Interviewer: The target is cytochrome b562 from Acinetobacter: MKKLIISLLISGAAILTQNTMAADLDTDMWALAKNYKAFHKSENTSDALKSLDAMKFAANDAKQSVPNKLKSLAKDDVQVVGYQAGLDALIAEIDKTATLVQANQLDQAKNEAKNLLTIRDENHKKFK

The starting minibinder is: SSLAERLAKLLQELVKAKDDKKKQKKILKEIKKAVKEVEDPNIKKAMNFYINTHIGIIDDLKDDEPVPEHMFQLLIRKLLAGIIKIYELENQ

Backbone model:
């Protein structure tokens, strides 16, 4: 056990010595887009909630990242606060949409989810 | 062997498959089977998210398109972090 974990850490050091903060954001944005499309195509509560849950995970994961252009800024810088606020707005809209799905209002949830696209587009300009 | 050890061996095989999308997908399916045994729901959810996302990326790529290196490095980092947490829980 300890030898295998140590060997894996040594092998992974050659891969993990590079900072991949921008890589985290790319993967999260891919996951948001794919799960939005899956949500839009869903025909039942269970599939819709799975897609929304994956979107929420991706948005929370993106909050733990900092875009490369913001890395040198203090945490209270207006651009960093704006990045965090944009993701908070996205998470809140996902939760609002999920509430409608849980109430068996899938059509209303799909209409509400159009706001996710608006929030994404506004925040995409900030997160490049 | 323990769950953390089995996952660590699978992750080591995944690292070796850096340039082989088909092998990555095969190994990730084996990792996903082992992740079903994870008791902690937050660790299970996180590892499944990165596994499912990477498989989806592979499925979107053309056969001659490589996985971007930064996305592969992210996968390895996130799975390793999950395995370390499982190991810590096994030895608390």
């Amino acid at each position: 056990m300890k030898k295998l974990i140590i060997s894996l850490l040594i092998s992974g050091a050659a891969i993990l010595t590079q900072n991949t903060m921008a890589a985290d954001l790319d993967t999260d944005m891919w996951a948001l887009a794919k799960n939005y499309k899956a949500f839009h195509k869903s025909e039942n509560t269970s599939d819709a909630l799975k897609s929304l849950d994956a979107m929420k995970f991706a948005a929370n994961d993106a909050k733990q990242s900092v875009p490369n252009k913001l890395k040198s800024l203090a945490k209270d810088d207006v651009q960093v606060v704006g990045y965090q606020a944009g993701l908070d707005a996205l998470i809140a809209e996902i939760d609002k949409t999920a509430t409608l799905v849980q109430a068996n209002q899938l059509d209303q949830a799909k209409n509400e989810a159009k706001n996710l696209l608006t929030i994404r587009d506004e925040n995409h300009k900030k997160f490049k | 062997s323990s769950l953390a050890e089995r996952l660590a061996k699978l992750l080591q095989e995944l690292v070796k498959a850096k340039d082989d999308k088909k092998k990555q997908k095969k190994i990730l399916k084996e990792i996903k089977k082992a992740v079903k045994e994870v008791e902690d729901p937050n660790i299970k959810k996180a590892m499944n998210f990165y596994i499912n996302t990477h498989i989806g990326i592979i499925d979107d790529l053309k056969d001659d398109e490589p996985v971007p290196e930064h996305m592969f490095q992210l996968l390895i980092r996130k799975l390793l972090a999950g395995i370390i947490k499982i190991y810590e829980l096994e030895n608390q």

Designer: All structures and outcomes here are computed predictions, not measurements.

Interviewer: The first trial makes Ser2Thr, Lys45Gln and Lys78Glu in the binder. Ser2 grazes target Met1, Lys45 meets target Asp53 and Phe57, and Lys78 pairs with target Asp61. What happens?

Designer: Predicted binding is weaker, so the starting design remains the parent. Thr2 still grazes Met1 and Gln45 keeps Phe57, but both salt bridges disappear. Removing positive charge opposite these aspartates probably hurts.

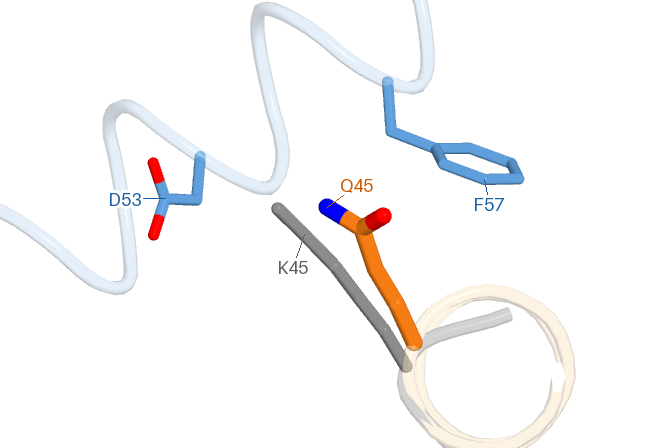
Lys45Gln beside Asp53 and Phe57, with the old side chain gray, the new orange and target residues blue. These views use one predicted model apiece and draw its polar contacts as dashes; the text follows the consensus of the predictions, so the two can differ.

Interviewer: What about Ala8Val and Leu74Tyr? Ala8 rests on target Leu4, and Leu74 on target Asp24 and Thr27.

Designer: Computed binding goes up, and this becomes the parent. Both positions keep their contacts, while Tyr74 adds hydrogen bonds to target Asp28 and Asp61. Its long reach and hydroxyl may explain the gain, though the edits aren't separated.

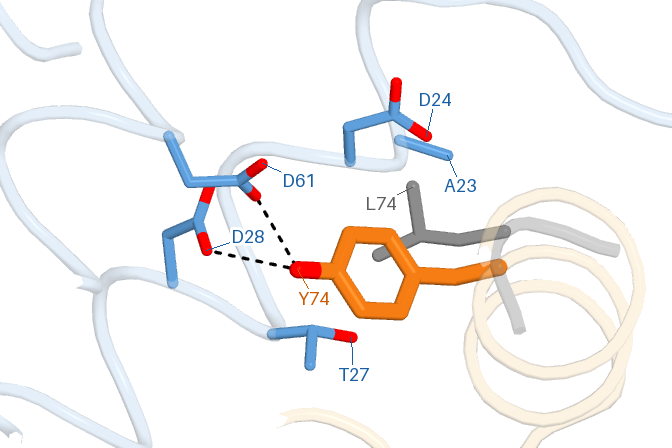
Leu74Tyr with target Asp24, Thr27, Asp28 and Asp61.

Interviewer: Next come Met71Ser and Gln73Leu. Met71 touches target Asp26; Gln73 touches target Ile15 and hydrogen-bonds to Gln18.

Designer: Predicted binding is about the same, and the parent stays. Ser71 only brushes target Thr27, Leu73 brushes Thr20, and binder His70 loses target Asp26. These contacts seem dispensable.

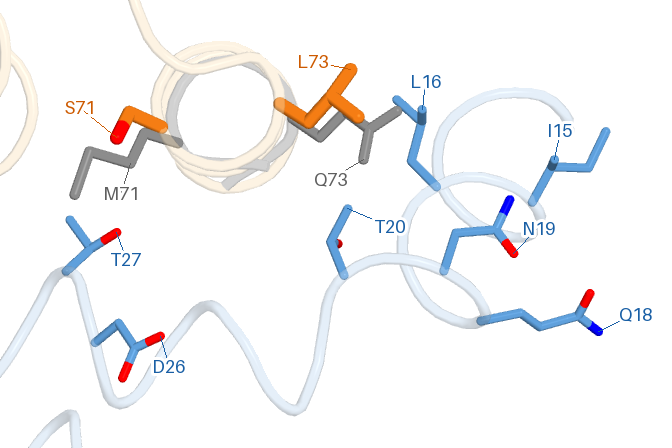
Gln73Leu and Met71Ser near target Ile15, Gln18, Thr20, Asp26 and Thr27.

Interviewer: And Val8Ala, Lys45Arg and Gly56Ala? Val8 touches target Leu4, Lys45 meets Asp53 and Phe57, and Gly56 grazes Trp30.

Designer: This is a better predicted binder and the new parent. The restored Ala8 touches target Leu4 and Leu8, Arg45 keeps the salt bridge and Phe57, and Ala56 settles against Trp30, as does binder Met71. Alanine also suits a helix better than glycine. Any of these could contribute.

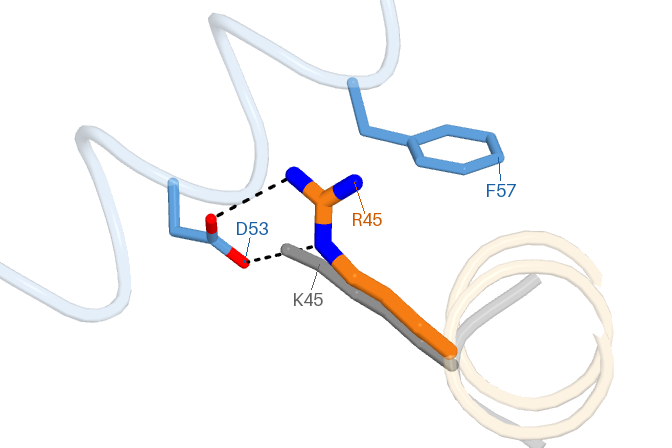
Lys45Arg with target Asp53 and Phe57.

Interviewer: Now Arg45Lys, Asn48Asp and Ile83Val. Arg45 meets target Asp53 and Phe57; the others have no lasting target contact.

Designer: Computed binding goes down. Lys45 keeps both partners, and Asp48 and Val83 gain none, so the contacts don't explain it. The parent keeps arginine.

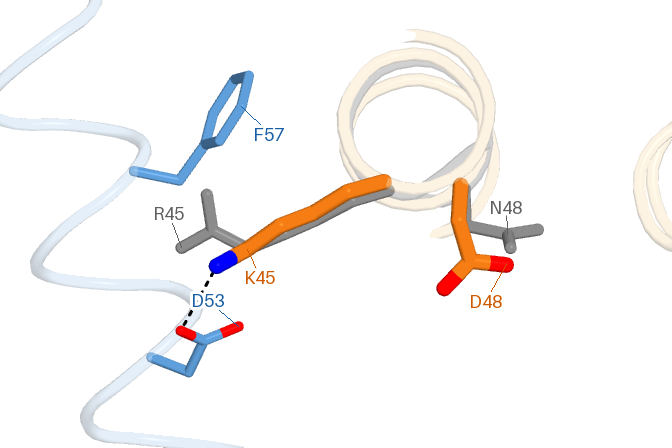
Arg45Lys with target Asp53 and Phe57.

Interviewer: What of Glu5Tyr and Gln12Met, in the binder's first helix? Glu5 skims target Leu4, and Gln12 hydrogen-bonds to target Ser7.

Designer: They give a poorer predicted binder and are dropped. Tyr5 reaches target Ile5, but Met12 finds no stable partner, and binder Phe49 loses target Ala54. The missing hydrogen bond may matter, or tyrosine may fit badly.

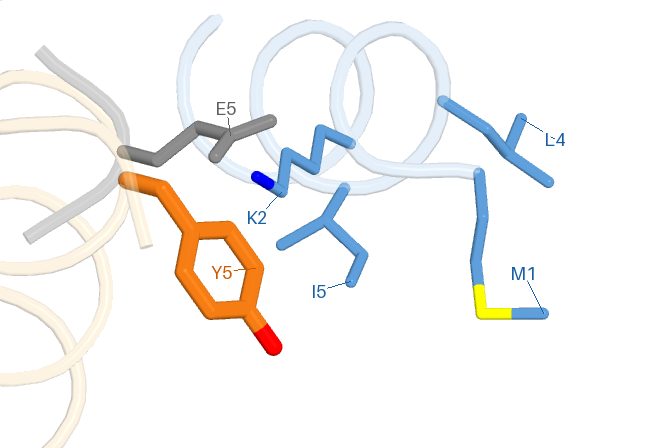
Glu5Tyr near target Met1, Leu4 and Ile5.

Interviewer: Suppose Glu5Tyr comes with Ile83Tyr, where Ile83 has no regular target contact?

Designer: Predicted binding is weaker than the parent's. Tyr5 lies against target Leu4, and Tyr83 against Ile5 and Leu8. Added contact alone doesn't secure a gain. Both trials containing Tyr5 fall behind, though neither isolates it.

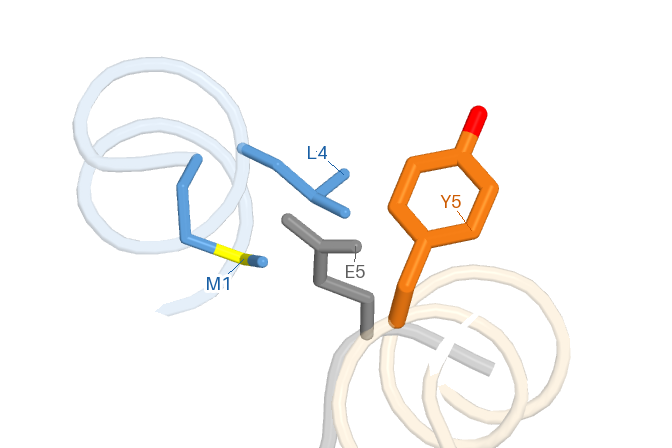
Glu5Tyr near target Met1 and Leu4.

Interviewer: How about Tyr50Phe and Ala56Gln? Tyr50 lies against target Phe57 and Asp61, hydrogen-bonding to the latter, and Ala56 touches Trp30.

Designer: Computed binding holds level, so the parent stands. Phe50 retains both partners without the hydrogen bond, and Gln56 still touches Trp30. The ring at 50 probably matters more than its hydroxyl.

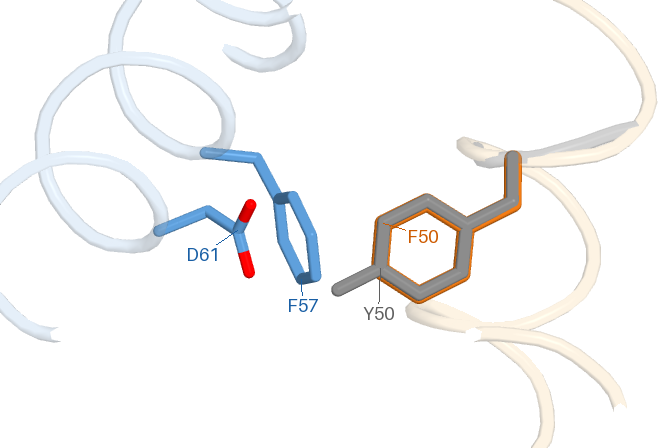
Tyr50Phe with target Phe57 and Asp61.

Interviewer: Then His70Lys, Tyr74Ser and Ile76Leu. His70 touches target Ala23 and hydrogen-bonds to Asp26. Tyr74 spans target Asp24, Thr27, Asp28 and Asp61, while Ile76 has no consistent partner.

Designer: The result is a poorer predicted binder, which is set aside. Lys70 keeps only Ala23, and Leu76 gains target Ile15. Ser74 touches Ala23 and hydrogen-bonds to Asp24, but seems too short to replace tyrosine's links to Asp28 and Asp61.

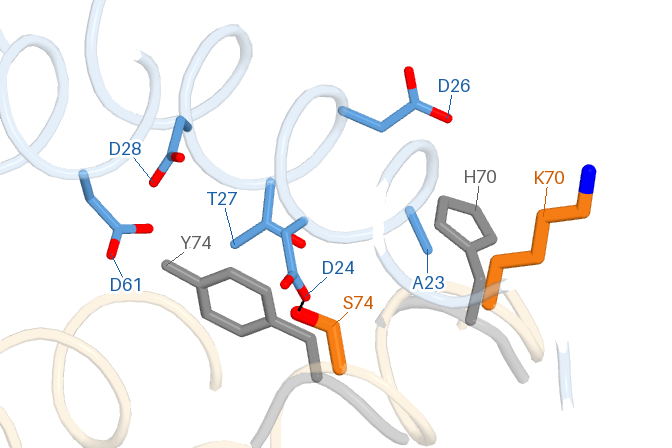
Tyr74Ser and His70Lys near target Ala23, Asp24, Asp26, Asp28 and Asp61.

Interviewer: What do Lys9Ile and Arg77Phe do? Lys9 makes no persistent contact, and Arg77 forms a salt bridge with target Asp24.

Designer: Computed binding goes down, leaving the parent in place. Ile9 skims target Leu4, and Phe77 leans on Leu16. The salt bridge is gone, and binder Tyr74 loses Asp28. Hydrophobic contact seems a poor trade for that charge pair.

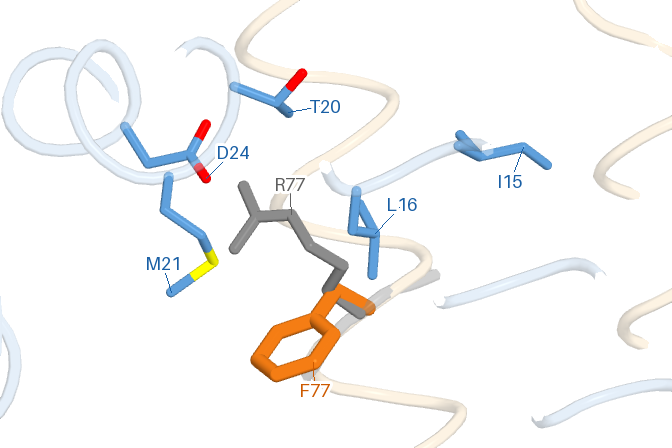
Arg77Phe near target Leu16 and Asp24.

Interviewer: And His70Phe with Tyr74Leu? His70 meets target Ala23 and Asp26; Tyr74 touches Asp24 and Thr27 and hydrogen-bonds to Asp28 and Asp61.

Designer: Predicted binding is far weaker, and neither edit is kept. No reliable bound arrangement emerges, so new contacts can't be read. Stripping two hydrogen-bonding side chains from an acidic patch is a plausible cause.

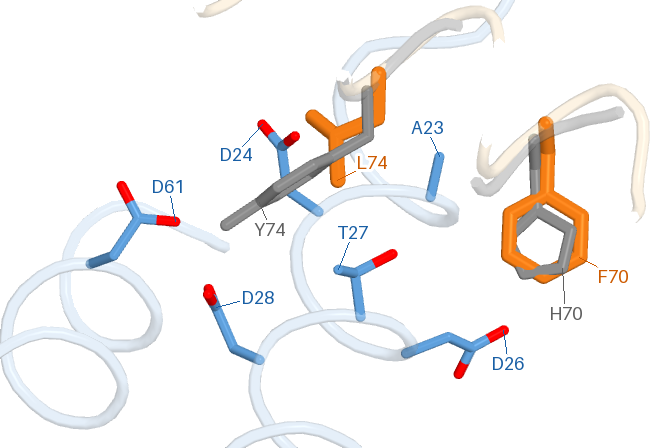
Tyr74Leu and His70Phe with target Ala23, Asp24, Asp26, Asp28 and Asp61.

Interviewer: Take Phe49Leu and Tyr74Asn. Phe49 nestles among target Ala31, Ala54, Phe57 and Ala58, and Tyr74 links Asp28 and Asp61.

Designer: That makes a far poorer predicted binder, so the parent stays. Leu49 retains just Ala54 and Phe57, Asn74 touches only Asp24, and binder Arg77 loses its salt bridge. The smaller side chains probably leave both sites underfilled.

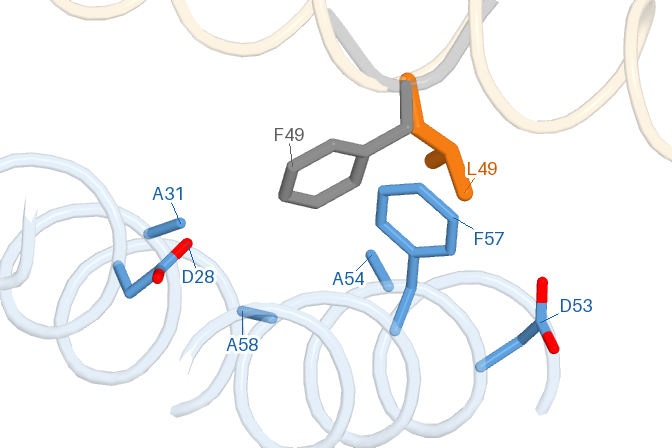
Phe49Leu among target Ala31, Ala54, Phe57 and Ala58.

Interviewer: What about Glu5Val, Ala8Val and Arg45Met? Glu5 skims target Leu4, Ala8 touches Leu4 and Leu8, and Arg45 meets Asp53 and Phe57.

Designer: Computed binding goes down, and all are discarded. Val5 grazes target Met1, Val8 keeps only Leu8, and Met45 keeps only Phe57. As with glutamine, an uncharged residue at 45 forfeits the Asp53 salt bridge, a likely contributor.

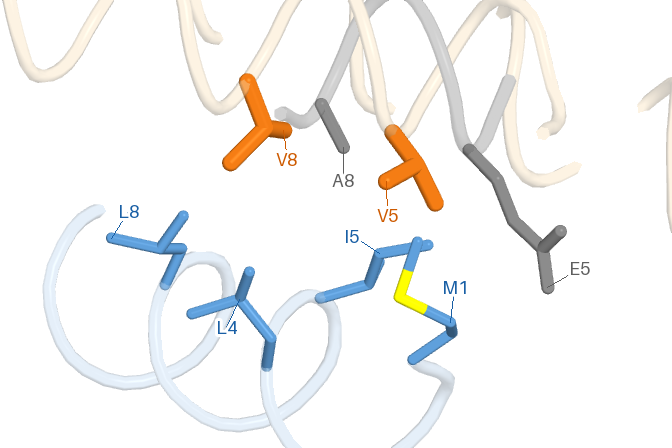
Ala8Val and Glu5Val near target Met1, Leu4 and Leu8.

Interviewer: Next are Ala46Ile, Tyr50His and Gln73Ile. Ala46 rests on target Phe57, Tyr50 meets Phe57 and Asp61, and Gln73 now brushes Thr20.

Designer: The parent stays, since predicted binding is weaker. Ile73 still brushes Thr20, and His50 hydrogen-bonds to Asp61. But His50 loses Phe57 and Ile46 hardly reaches it, suggesting that looser packing around that ring is the cost.

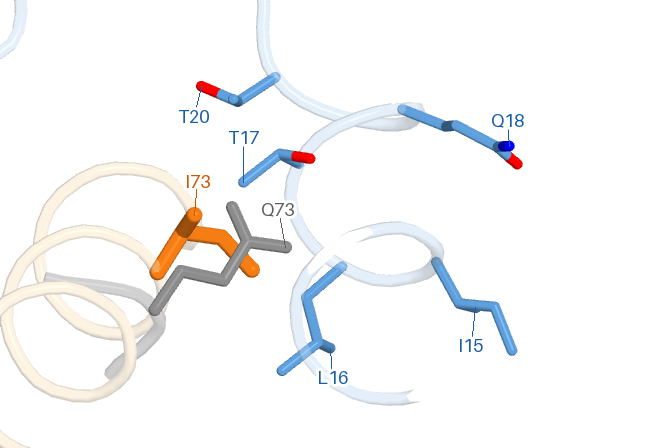
Gln73Ile near target Ile15, Gln18 and Thr20.

Interviewer: And Ala46Phe, Tyr50His and Ile57Thr? Ala46 and Tyr50 both touch target Phe57, Tyr50 also bonds to Asp61, and binder Ile57 touches target Trp30.

Designer: Computed binding goes down sharply, with no trustworthy placement of the binder, and the edits are dropped. Phe46 might crowd Phe57, and threonine offers Trp30 less hydrophobic surface, but both ideas are conjecture.

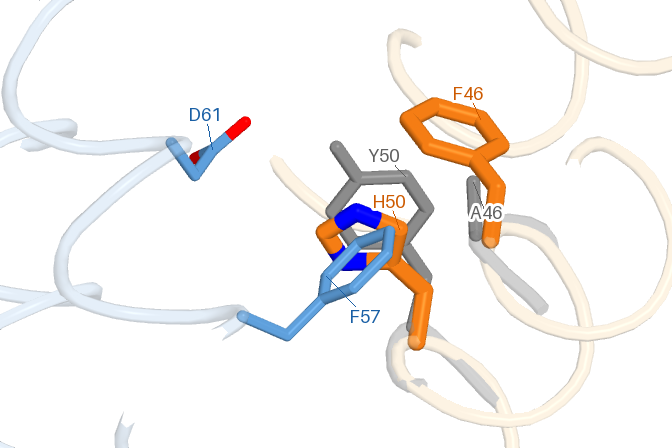
Tyr50His and Ala46Phe with target Phe57 and Asp61.

Interviewer: How do Ile57Tyr and His70Tyr fare? Ile57 lies against target Trp30, and His70 meets Ala23 and Asp26.

Designer: Predicted binding is essentially unchanged, as is the parent. Tyr57 keeps Trp30, and Tyr70 keeps Ala23 without bonding to Asp26. Binder Asp60 and Met71 stop packing against Trp30, while Ala56 gains target Lys34. Both positions apparently tolerate tyrosine.

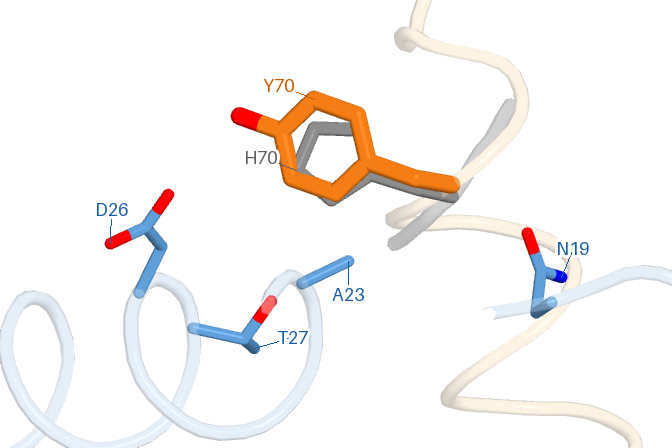
His70Tyr near target Ala23 and Asp26.

Interviewer: Consider Ile57Trp, Arg77Tyr and Tyr87Met. Ile57 touches target Trp30, Arg77 pairs with Asp24, and Tyr87 rests on Met1.

Designer: Predicted binding is far weaker. Trp57 keeps Trp30, Tyr77 moves to target Leu16, and Met87 to Ile5. As with phenylalanine at 77, the salt bridge vanishes and binder Tyr74 loses Asp28. That shared loss probably contributes, though the other edits may deepen the drop.

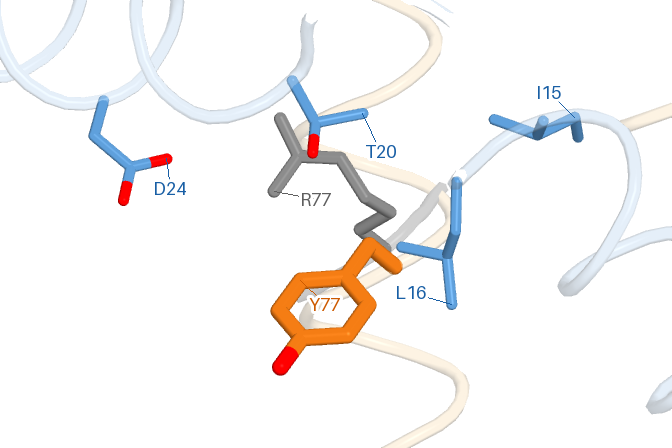
Arg77Tyr near target Leu16 and Asp24.

Interviewer: Which design is best overall?

Designer: The parent from the fourth trial, carrying Lys45Arg, Gly56Ala and Leu74Tyr. It is a far better predicted binder than the start, with a confidently modelled interface: SSLAERLAKLLQELVKAKDDKKKQKKILKEIKKAVKEVEDPNIKRAMNFYINTHIAIIDDLKDDEPVPEHMFQYLIRKLLAGIIKIYELENQ

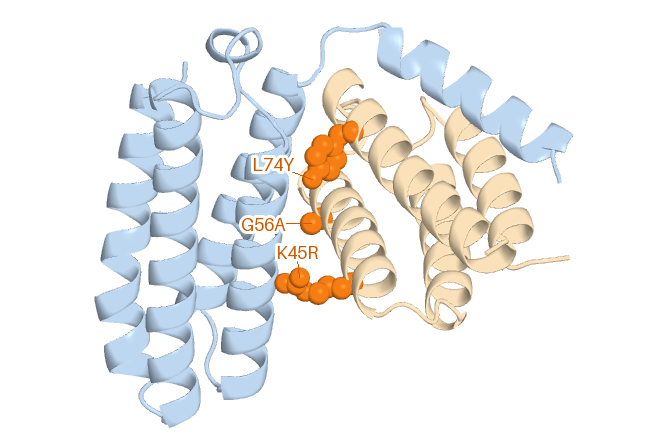
The final complex, with the target pale blue, the binder pale orange and side chains differing from the start as orange spheres.

Interviewer: So what does this target want from a binder?

Designer: The predictions favor hydrophobic packing from the binder's third helix and polar contacts from its fourth, though grouped edits leave individual roles uncertain. Around target Phe57, they favor small Ala46, Phe49, and tyrosine or phenylalanine at 50. Target Trp30 is covered by binder Thr53, Ala56, Ile57 and Met71, with some latitude at 56, 57 and 71.

The target's aspartates suit positive charges and hydrogen-bond donors: Arg45 for Asp53, Arg77 for Asp24, Lys78 for Asp61, and Tyr74 reaching both Asp28 and Asp61. Binder Asp60 pairs with target Lys34.

The predictions argue against removing those positive charges, shrinking Phe49 or Tyr74, enlarging Ala46, placing histidine at 50, or adding hydrophobic bulk opposite the target's N-terminus merely to gain contact.